User: An aspartate sits among the isoleucines on one helical face of this Carrier domain-containing protein from Pectobacteriaceae. How does the starting nanobody meet it?

Target: MADIINDLITIITSELESLGLDEHRINLVLSGRELYGFSGILDSVKLVELIAGLNDRIEKITGKNIDLFERMDNEFFGNFSNINALSHYLAESIQHAPL

Starting nanobody: EVQLVESGGGVVQPGGSLRLSCAASGFTFSSYAMYWYRQAAGIERELIASISDFGTTEYVDSVKGRFTISRDNSENTMYLQMNSLRAEDTGLYYCARAAFAGIYNPGAGPRGSDYWGQGTLVTVSS

This is the structural model for those sequences.
Amino acid sequence: MADIINDLITIITSELESLGLDEHRINLVLSGRELYGFSGILDSVKLVELIAGLNDRIEKITGKNIDLFERMDNEFFGNFSNINALSHYLAESIQHAPL
Amino acid sequence: EVQLVESGGGVVQPGGSLRLSCAASGFTFSSYAMYWYRQAAGIERELIASISDFGTTEYVDSVKGRFTISRDNSENTMYLQMNSLRAEDTGLYYCARAAFAGIYNPGAGPRGSDYWGQGTLVTVSS
């Protein structure tokens, strides 16, 4: 549903702010700037921090067991290519996660 | 812009009744669980009643049988009917929206909510 996608975009931007991204970089991400990859705004250290922060926050909000690190595979990093891809991946993860 | 506005607070005698309202705007009200929190002086905010997007309700033991949470999705409004009020019910009453559409987790505490009203004061004086 579009509502939870928007809620997740809000959570993602909040986590990016906590990692030190300023308003300008947040606006670039909201406009489609690559998060992680060749032209990505995040390096590998910040990517790991983002994953950990999202995992913790979503588990606390939902009460569901979401372990994003145990689902890391070659296609996992494509889910971090942009904010829309990430938001849809997280929504799917929440939908299928056990309590 | 998401807004939650509480109303209906006031001064009431012990044993009296009040009905609180939380008017919501800026989001699809029917998609979100909603919560009533209470804050007495010197105490952390306490969840007292919750209602899921499907209408499932839960209450803390101290208000069971006295308070009733309800929602009217056509009016984008949540209510708290408070009966048999006691001095310990005195405090600021806040409405809050669950952080994620379709997710009902009253056990998450205040961090499970992303938008809050400003509060309405209830004073039960003897």
């Amino acid at each position: 549903m579009a509502d939870i996608i928007n809620d997740l975009i809000t959570i993602i931007t909040s986590e990016l702010e906590s990692l030190g991204l300023d308003e300008h970089r947040i606006n670039l991400v909201l406009s489609g700037r690559e998060l992680y990859g060749f032209s990505g705004i995040l390096d590998s250290v910040k990517l790991v921090e983002l994953i950990a922060g999202l995992n913790d926050r979503i588990e606390k909000i939902t009460g569901k067991n979401i372990d994003l690190f145990e689902r890391m595979d070659n296609e996992f990093f494509g889910n971090f290519s942009n904010i829309n891809a990430l938001s849809h991946y997280l929504a799917e993860s929440i939908q299928h996660a056990p309590l | 812009e998401v807004q939650l506005v509480e109303s209906g607070g006031g001064v009431v005698q012990p044993g009296g009744s009040l009905r609180l309202s939380c008017a919501a705007s800026g989001f699809t009200f029917s998609s979100y669980a909603m919560y009533w929190y209470r804050q007495a002086a010197g105490i952390e905010r306490e969840l007292i009643a919750s209602i899921s997007d499907f209408g499932t309700t839960e209450y803390v033991d101290s208000v069971k049988g006295r308070f009733t949470i309800s929602r009217d999705n056509s009016e984008n409004t949540m209510y708290l009917q408070m009966n048999s009020l006691r001095a310990e019910d005195t405090g600021l009453y806040y409405c809050a929206r669950a952080a994620f559409a379709g997710i009902y987790n009253p056990g998450a505490g205040p961090r499970g909510s992303d938008y809050w009203g400003q509060g309405t004061l209830v004073t039960v004086s003897s």

Expert: That aspartate is target D7, numbering each chain sequentially rather than by an antibody scheme. It forms a salt bridge with binder R97 and hydrogen bonds with binder Y32 and the backbone of A101. Nearby, the binder's CDR3 loop lies against a largely hydrophobic patch on the target's helices. All structures and effects here are computed predictions about the interface, not measurements.

User: Is S113D predicted to enhance affinity, reduce it or leave it alone?

Expert: To enhance it greatly. Binder S113, in CDR3, has no consistent partner, whereas aspartate forms a salt bridge with target R57 and rests against I11 and I61. An unfavorable approach between binder D114 and target D7 also disappears, so better charge pairing probably explains the gain. This becomes the running best.

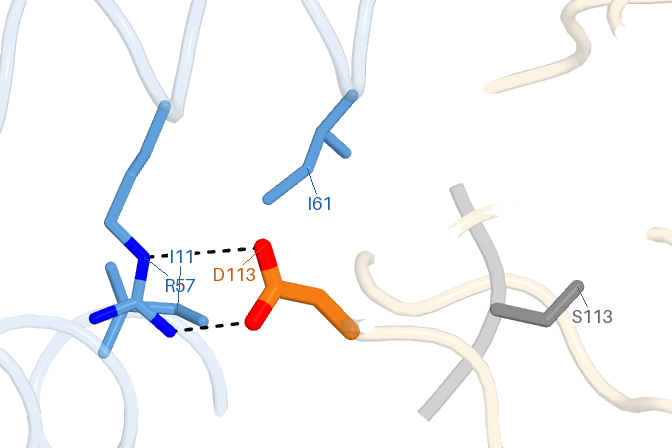
S113D near target I11, R57 and I61, with the old binder overlaid on the new pose, the old side chain gray, the new one orange and target residues blue. Dashes in these pictures mark polar contacts in a single prediction; a bond that most other predictions lack is treated as absent in the text.

User: Is the nanobody expected to bind better with N105D?

Expert: No, far worse. Binder N105 hydrogen bonds to the backbone of target I61 and touches T62, while the variant has no reliable placement. Aspartate is similar in shape but lacks the amide's hydrogen bond donor, which that backbone probably needs.

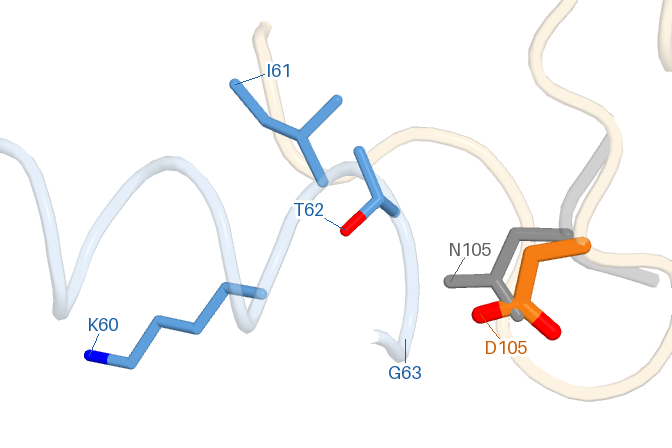
N105D overlaid on the earlier pose, beside target K60, I61, T62 and G63.

User: Tag the prediction for I103Q: better, worse or tie.

Expert: Worse, by a wide margin. Binder I103, also in CDR3, leans on target T62. With glutamine no dependable complex emerges, suggesting that a flexible polar chain is a poor substitute for this compact hydrophobic contact.

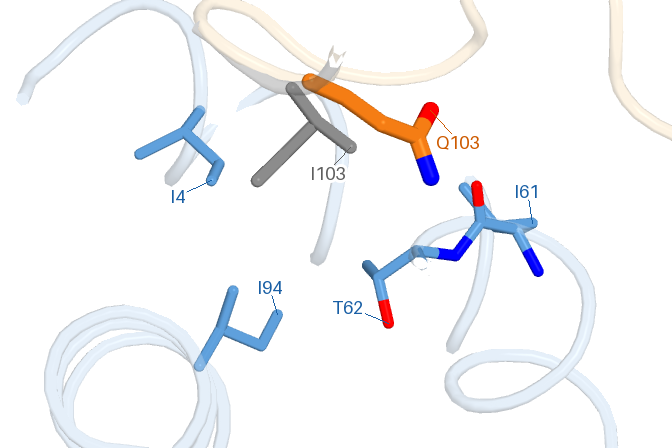
I103Q on the earlier pose, with target I4, I61, T62 and I94.

User: How would you classify F100I+R111D+D113I?

Expert: Detrimental to predicted affinity. Binder F100 reaches target I4, D7, L8, I11, I58, I61, T62 and I94, while isoleucine keeps only I4, I11 and I61. Binder position 111 merely grazes the target either way. Binder I113 gives up the bridge to target R57, and binder D114 again approaches target D7. Elsewhere, binder I103 gains target I94, but binder S31 loses its hydrogen bond to target D3. Reduced packing and poorer charge pairing may both contribute.

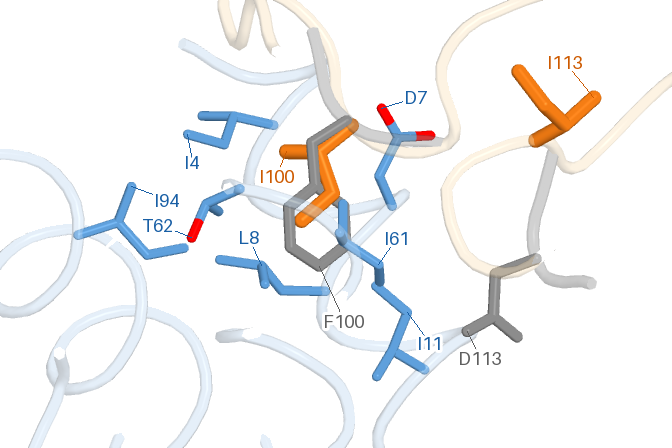
F100I and D113I with target residues including I4, D7, I11 and I61.

User: Does A101T improve modelled binding?

Expert: No, it is much worse. Binder A101 nestles against target D3 and I4 while its backbone bonds to D7. The threonine variant cannot be placed with confidence, perhaps because a branched side chain crowds this close approach.

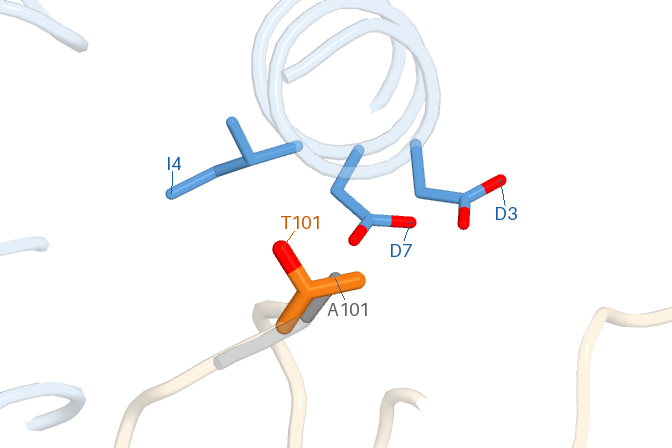
A101T superimposed on the earlier pose, near target D3, I4 and D7.

User: Better, worse or tie for Y32N+A101W+D113T?

Expert: Far worse, as predicted. The original binder residues supply hydrogen bonds to target D7 and the bridge to target R57, and the variant has no trustworthy pose. Asparagine is shorter, tryptophan much bulkier and threonine uncharged, but this trial cannot separate their effects.

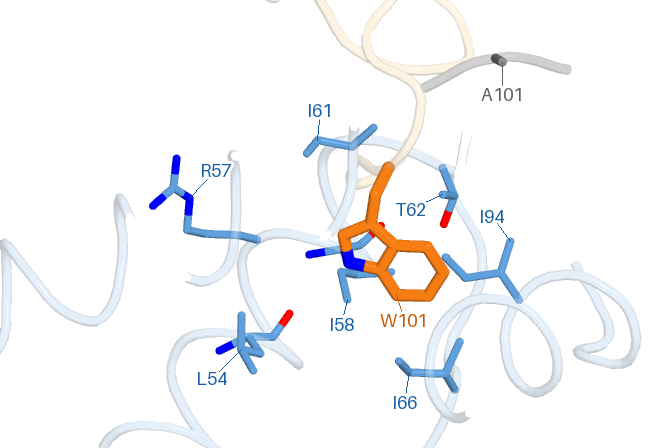
A101W on the earlier pose, with target residues including L54, R57, I58 and I61.

User: Is Y32M enhancing, neutral or detrimental?

Expert: Strongly detrimental to computed affinity. Binder Y32, in CDR1, both lies against target D7 and hydrogen bonds to it. Methionine has neither the ring nor the hydroxyl, which may be why the complex becomes uncertain.

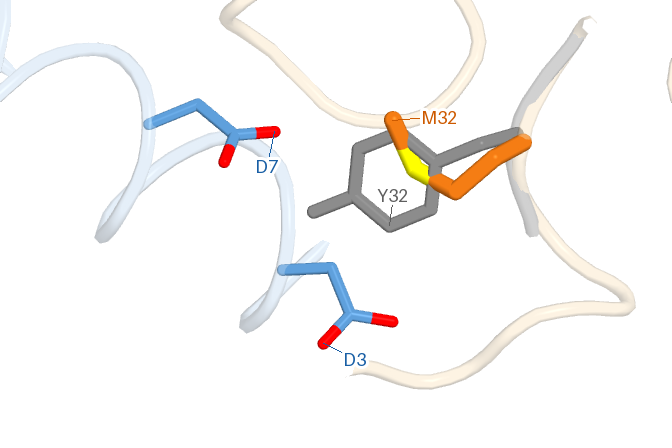
Y32M overlaid on the earlier pose, beside target D3 and D7.

User: Is binding expected to improve with I103H?

Expert: No, to worsen sharply. The contact between binder I103 and target T62 gives way to an unresolved pose. Histidine, like glutamine, is more polar than isoleucine and differently shaped, and either property could matter.

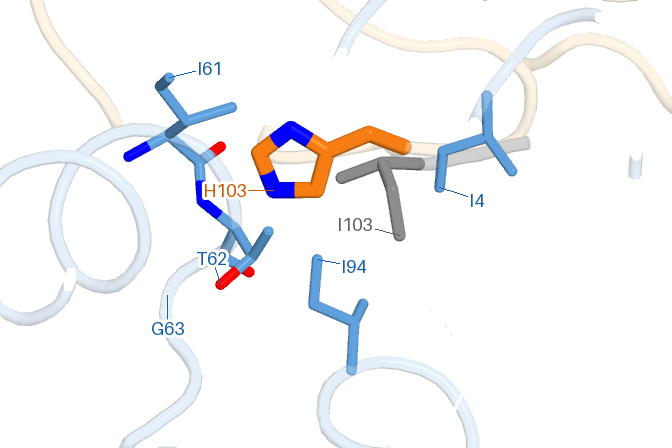
I103H on the earlier pose, near target I4, I61, T62, G63 and I94.

User: Which tag does F100K get?

Expert: Worse, with a large predicted loss. Binder F100 sits among target I4, L8, I11, I58 and their neighbors, while the lysine variant finds no convincing position. Burying a positive charge in such greasy surroundings is probably costly, even with target D7 nearby.

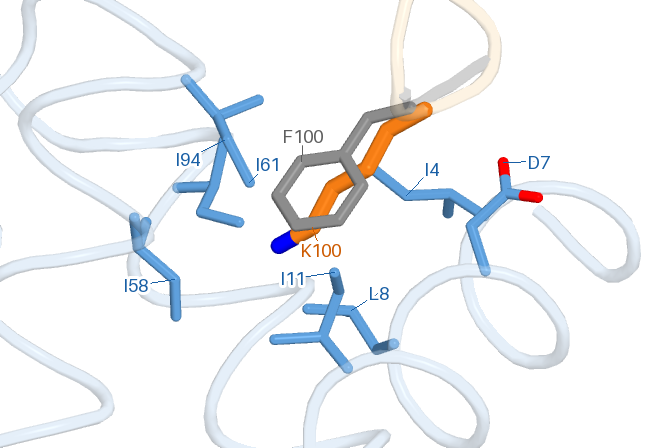
F100K on the earlier pose, among target residues including I4, D7, L8 and I11.

User: Classify the effect of binder T57A.

Expert: Detrimental in the prediction. This CDR2 position has no lasting target contact as either threonine or alanine, yet binder D113 loses its hold on target I11 and R57. The effect looks indirect, and the contacts do not explain how it arises.

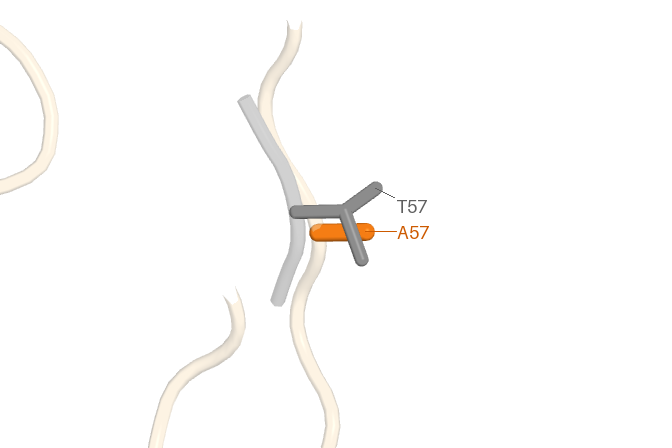
Binder T57A, with no target residue close enough to draw.

User: Does R97D+I103K+N105T bind better in the model?

Expert: No, far worse. Binder R97 pairs with target D7, while binder I103 and N105 hold the region around target I61 and T62. The variant has no reliable pose. Facing one aspartate with another should be repulsive, though any of the changes could contribute.

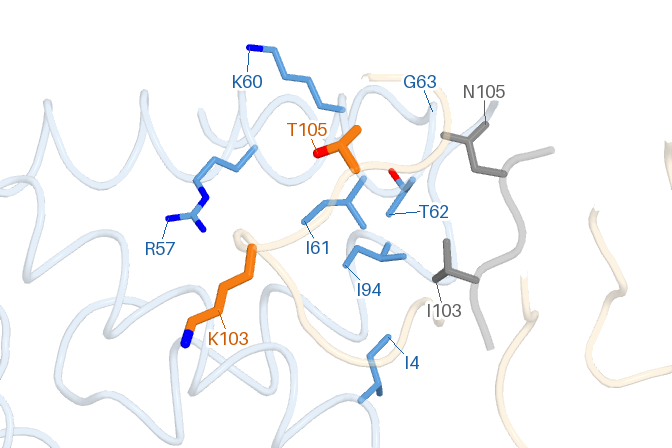
N105T and I103K on the earlier pose, with target residues including K60, I61 and T62.

User: Tag T28R+Y32K+I103L as better, worse or tie.

Expert: Predicted to be much worse. Binder T28 only brushes target D3, whereas binder Y32 and I103 engage target D7 and T62 respectively. The new arrangement is too uncertain to read. Losing the tyrosine is a plausible cause, given Y32M, so leucine at 103 cannot be judged alone.

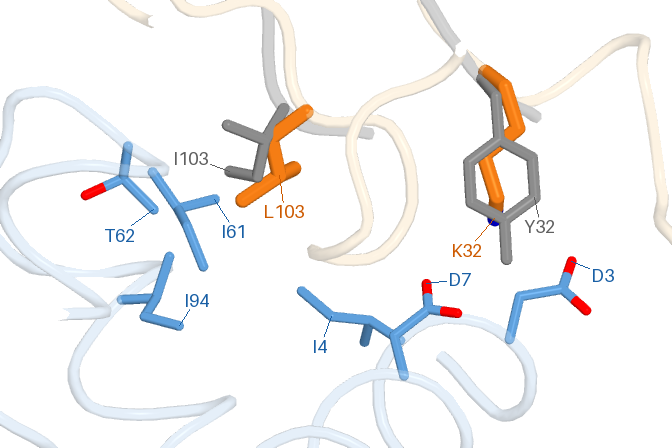
I103L and Y32K on the earlier pose, with target residues including D3, D7 and T62.

User: What is the effect of F100Y on affinity?

Expert: A large predicted drop. Tyrosine adds only a hydroxyl to binder F100, yet the fit among the target's isoleucines gives way to an undefined pose. The patch may lack room for that group, or a partner for it.

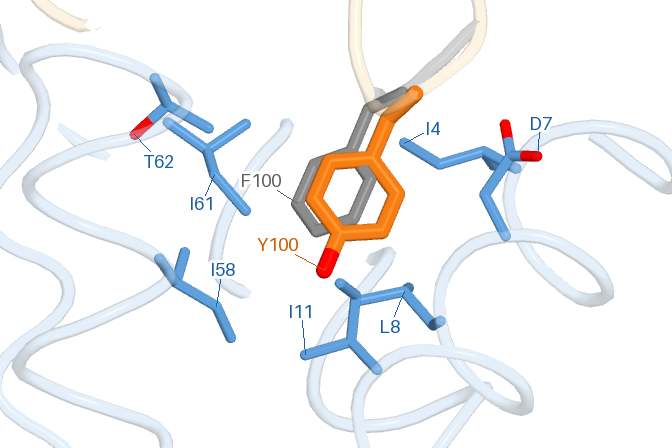
F100Y overlaid on the earlier pose, among target residues including L8, I11, I58 and I61.

User: Is F100L+G112V+D113L expected to bind better?

Expert: Yes, better. Binder L100 keeps target I4, D7, L8, I11 and I61, giving up I58, T62 and I94. Binder V112 rests on target K60 and I61, where glycine had no stable contact. Binder L113 loses the aspartate's contacts, but its neighbor D114 takes over the bridge to target R57. The hydrogen bond from binder S31 to target D3 goes. New packing and the substitute bridge may outweigh the losses, though no single change can take the credit. All three carry into the running best.

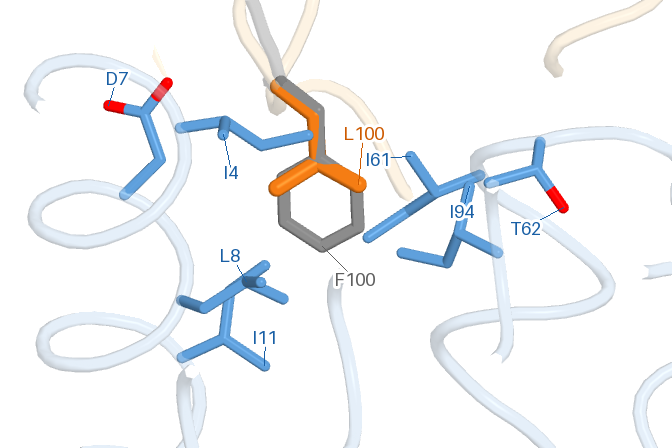
F100L with target I4, D7, L8, I11, I61, T62 and I94.

User: Better, worse or tie for N105T alone?

Expert: Far worse in the model. In the running best, binder N105 hydrogen bonds to the backbones of target K60 and I61 and touches T62. Threonine retains only the I61 bond, probably because it lacks the amide's reach.

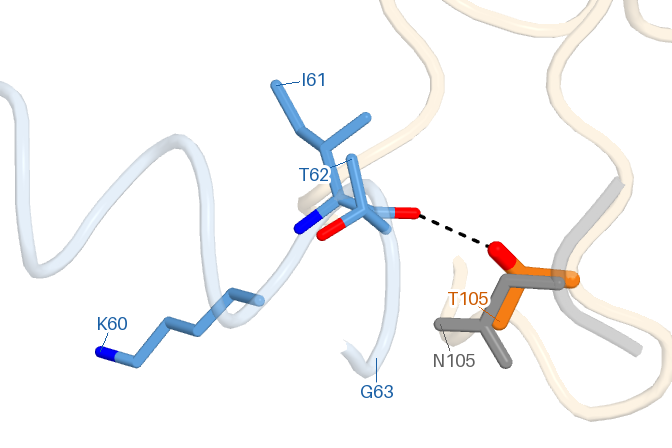
N105T beside target K60, I61, T62 and G63.

User: Is L100H enhancing, neutral or detrimental?

Expert: Heavily detrimental to predicted affinity. Binder L100 sits against target I4, D7, L8, I11 and I61, while histidine leaves no credible placement. As with lysine and tyrosine, polar atoms seem unwelcome here.

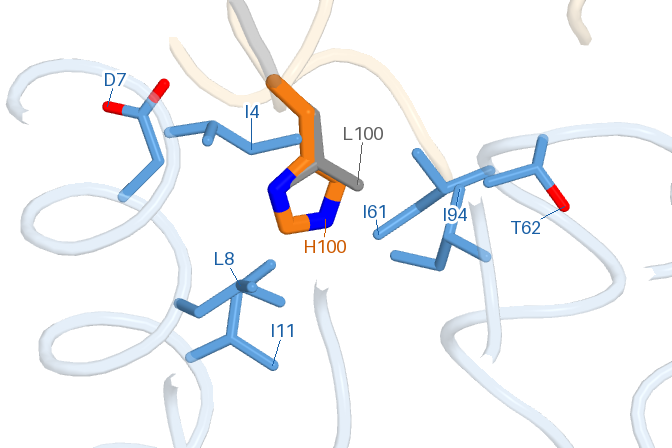
L100H on the earlier pose, among target residues including I4, L8, I11 and I61.

User: Does L113D give better predicted binding?

Expert: Yes, better. Binder L113 has no regular partner, while aspartate regains the salt bridge to target R57 and the packing against I11 and I61. Binder S31 bonds to target D3 again. These gains apparently outweigh binder L100 losing target I11 and binder V112 losing target K60 and I61. The change joins the running best.

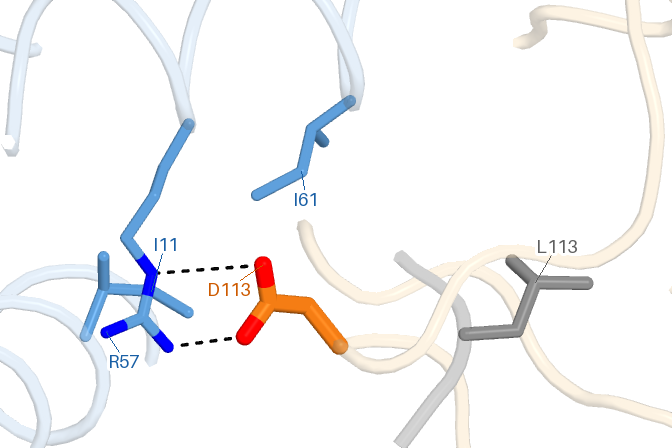
L113D beside target I11, R57 and I61.

User: Which design ranks highest overall?

Expert: The one carrying F100L+G112V+S113D relative to the start. It is predicted to bind far better than the starting nanobody, with a confidently modelled interface.

Its sequence: EVQLVESGGGVVQPGGSLRLSCAASGFTFSSYAMYWYRQAAGIERELIASISDFGTTEYVDSVKGRFTISRDNSENTMYLQMNSLRAEDTGLYYCARAALAGIYNPGAGPRVDDYWGQGTLVTVSS

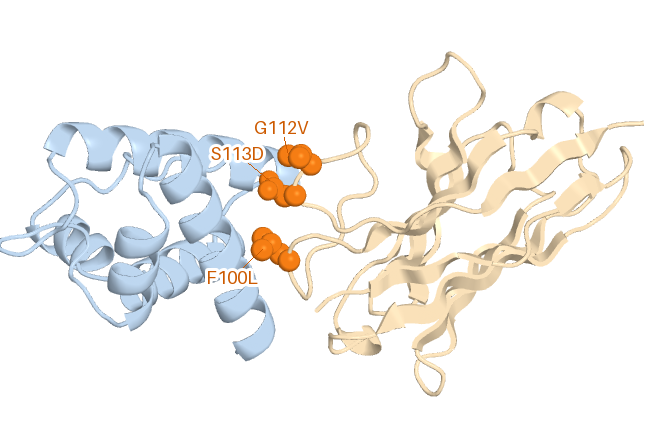
The whole final complex, target pale blue and binder pale orange, with the side chains that differ from the start as orange spheres.

User: What does this target want from a binder?

Expert: The predictions favor a hydrophobic center bordered by well-matched polar contacts. At binder position 100, leucine or phenylalanine suits the patch around target I4, L8 and I61. Isoleucine there and valine at 112 appear only in combinations, so their own effects remain open. Aspartate at binder 113, facing target R57, beats both serine and leucine in direct comparisons.

Around target D7, the predictions favor keeping the binder's tyrosine at 32, small alanine at 101 and positive arginine at 97, although that arginine is never changed alone. Near target T62, they favor the binder's hydrophobic isoleucine at 103 and an asparagine at 105 to bond with the target backbone.

On the binder, they argue against polar or charged side chains at 100 and 103, extra bulk at 101, methionine at 32, and aspartate or threonine at 105. They also disfavor alanine at 57, even though that position has no steady contact with the target.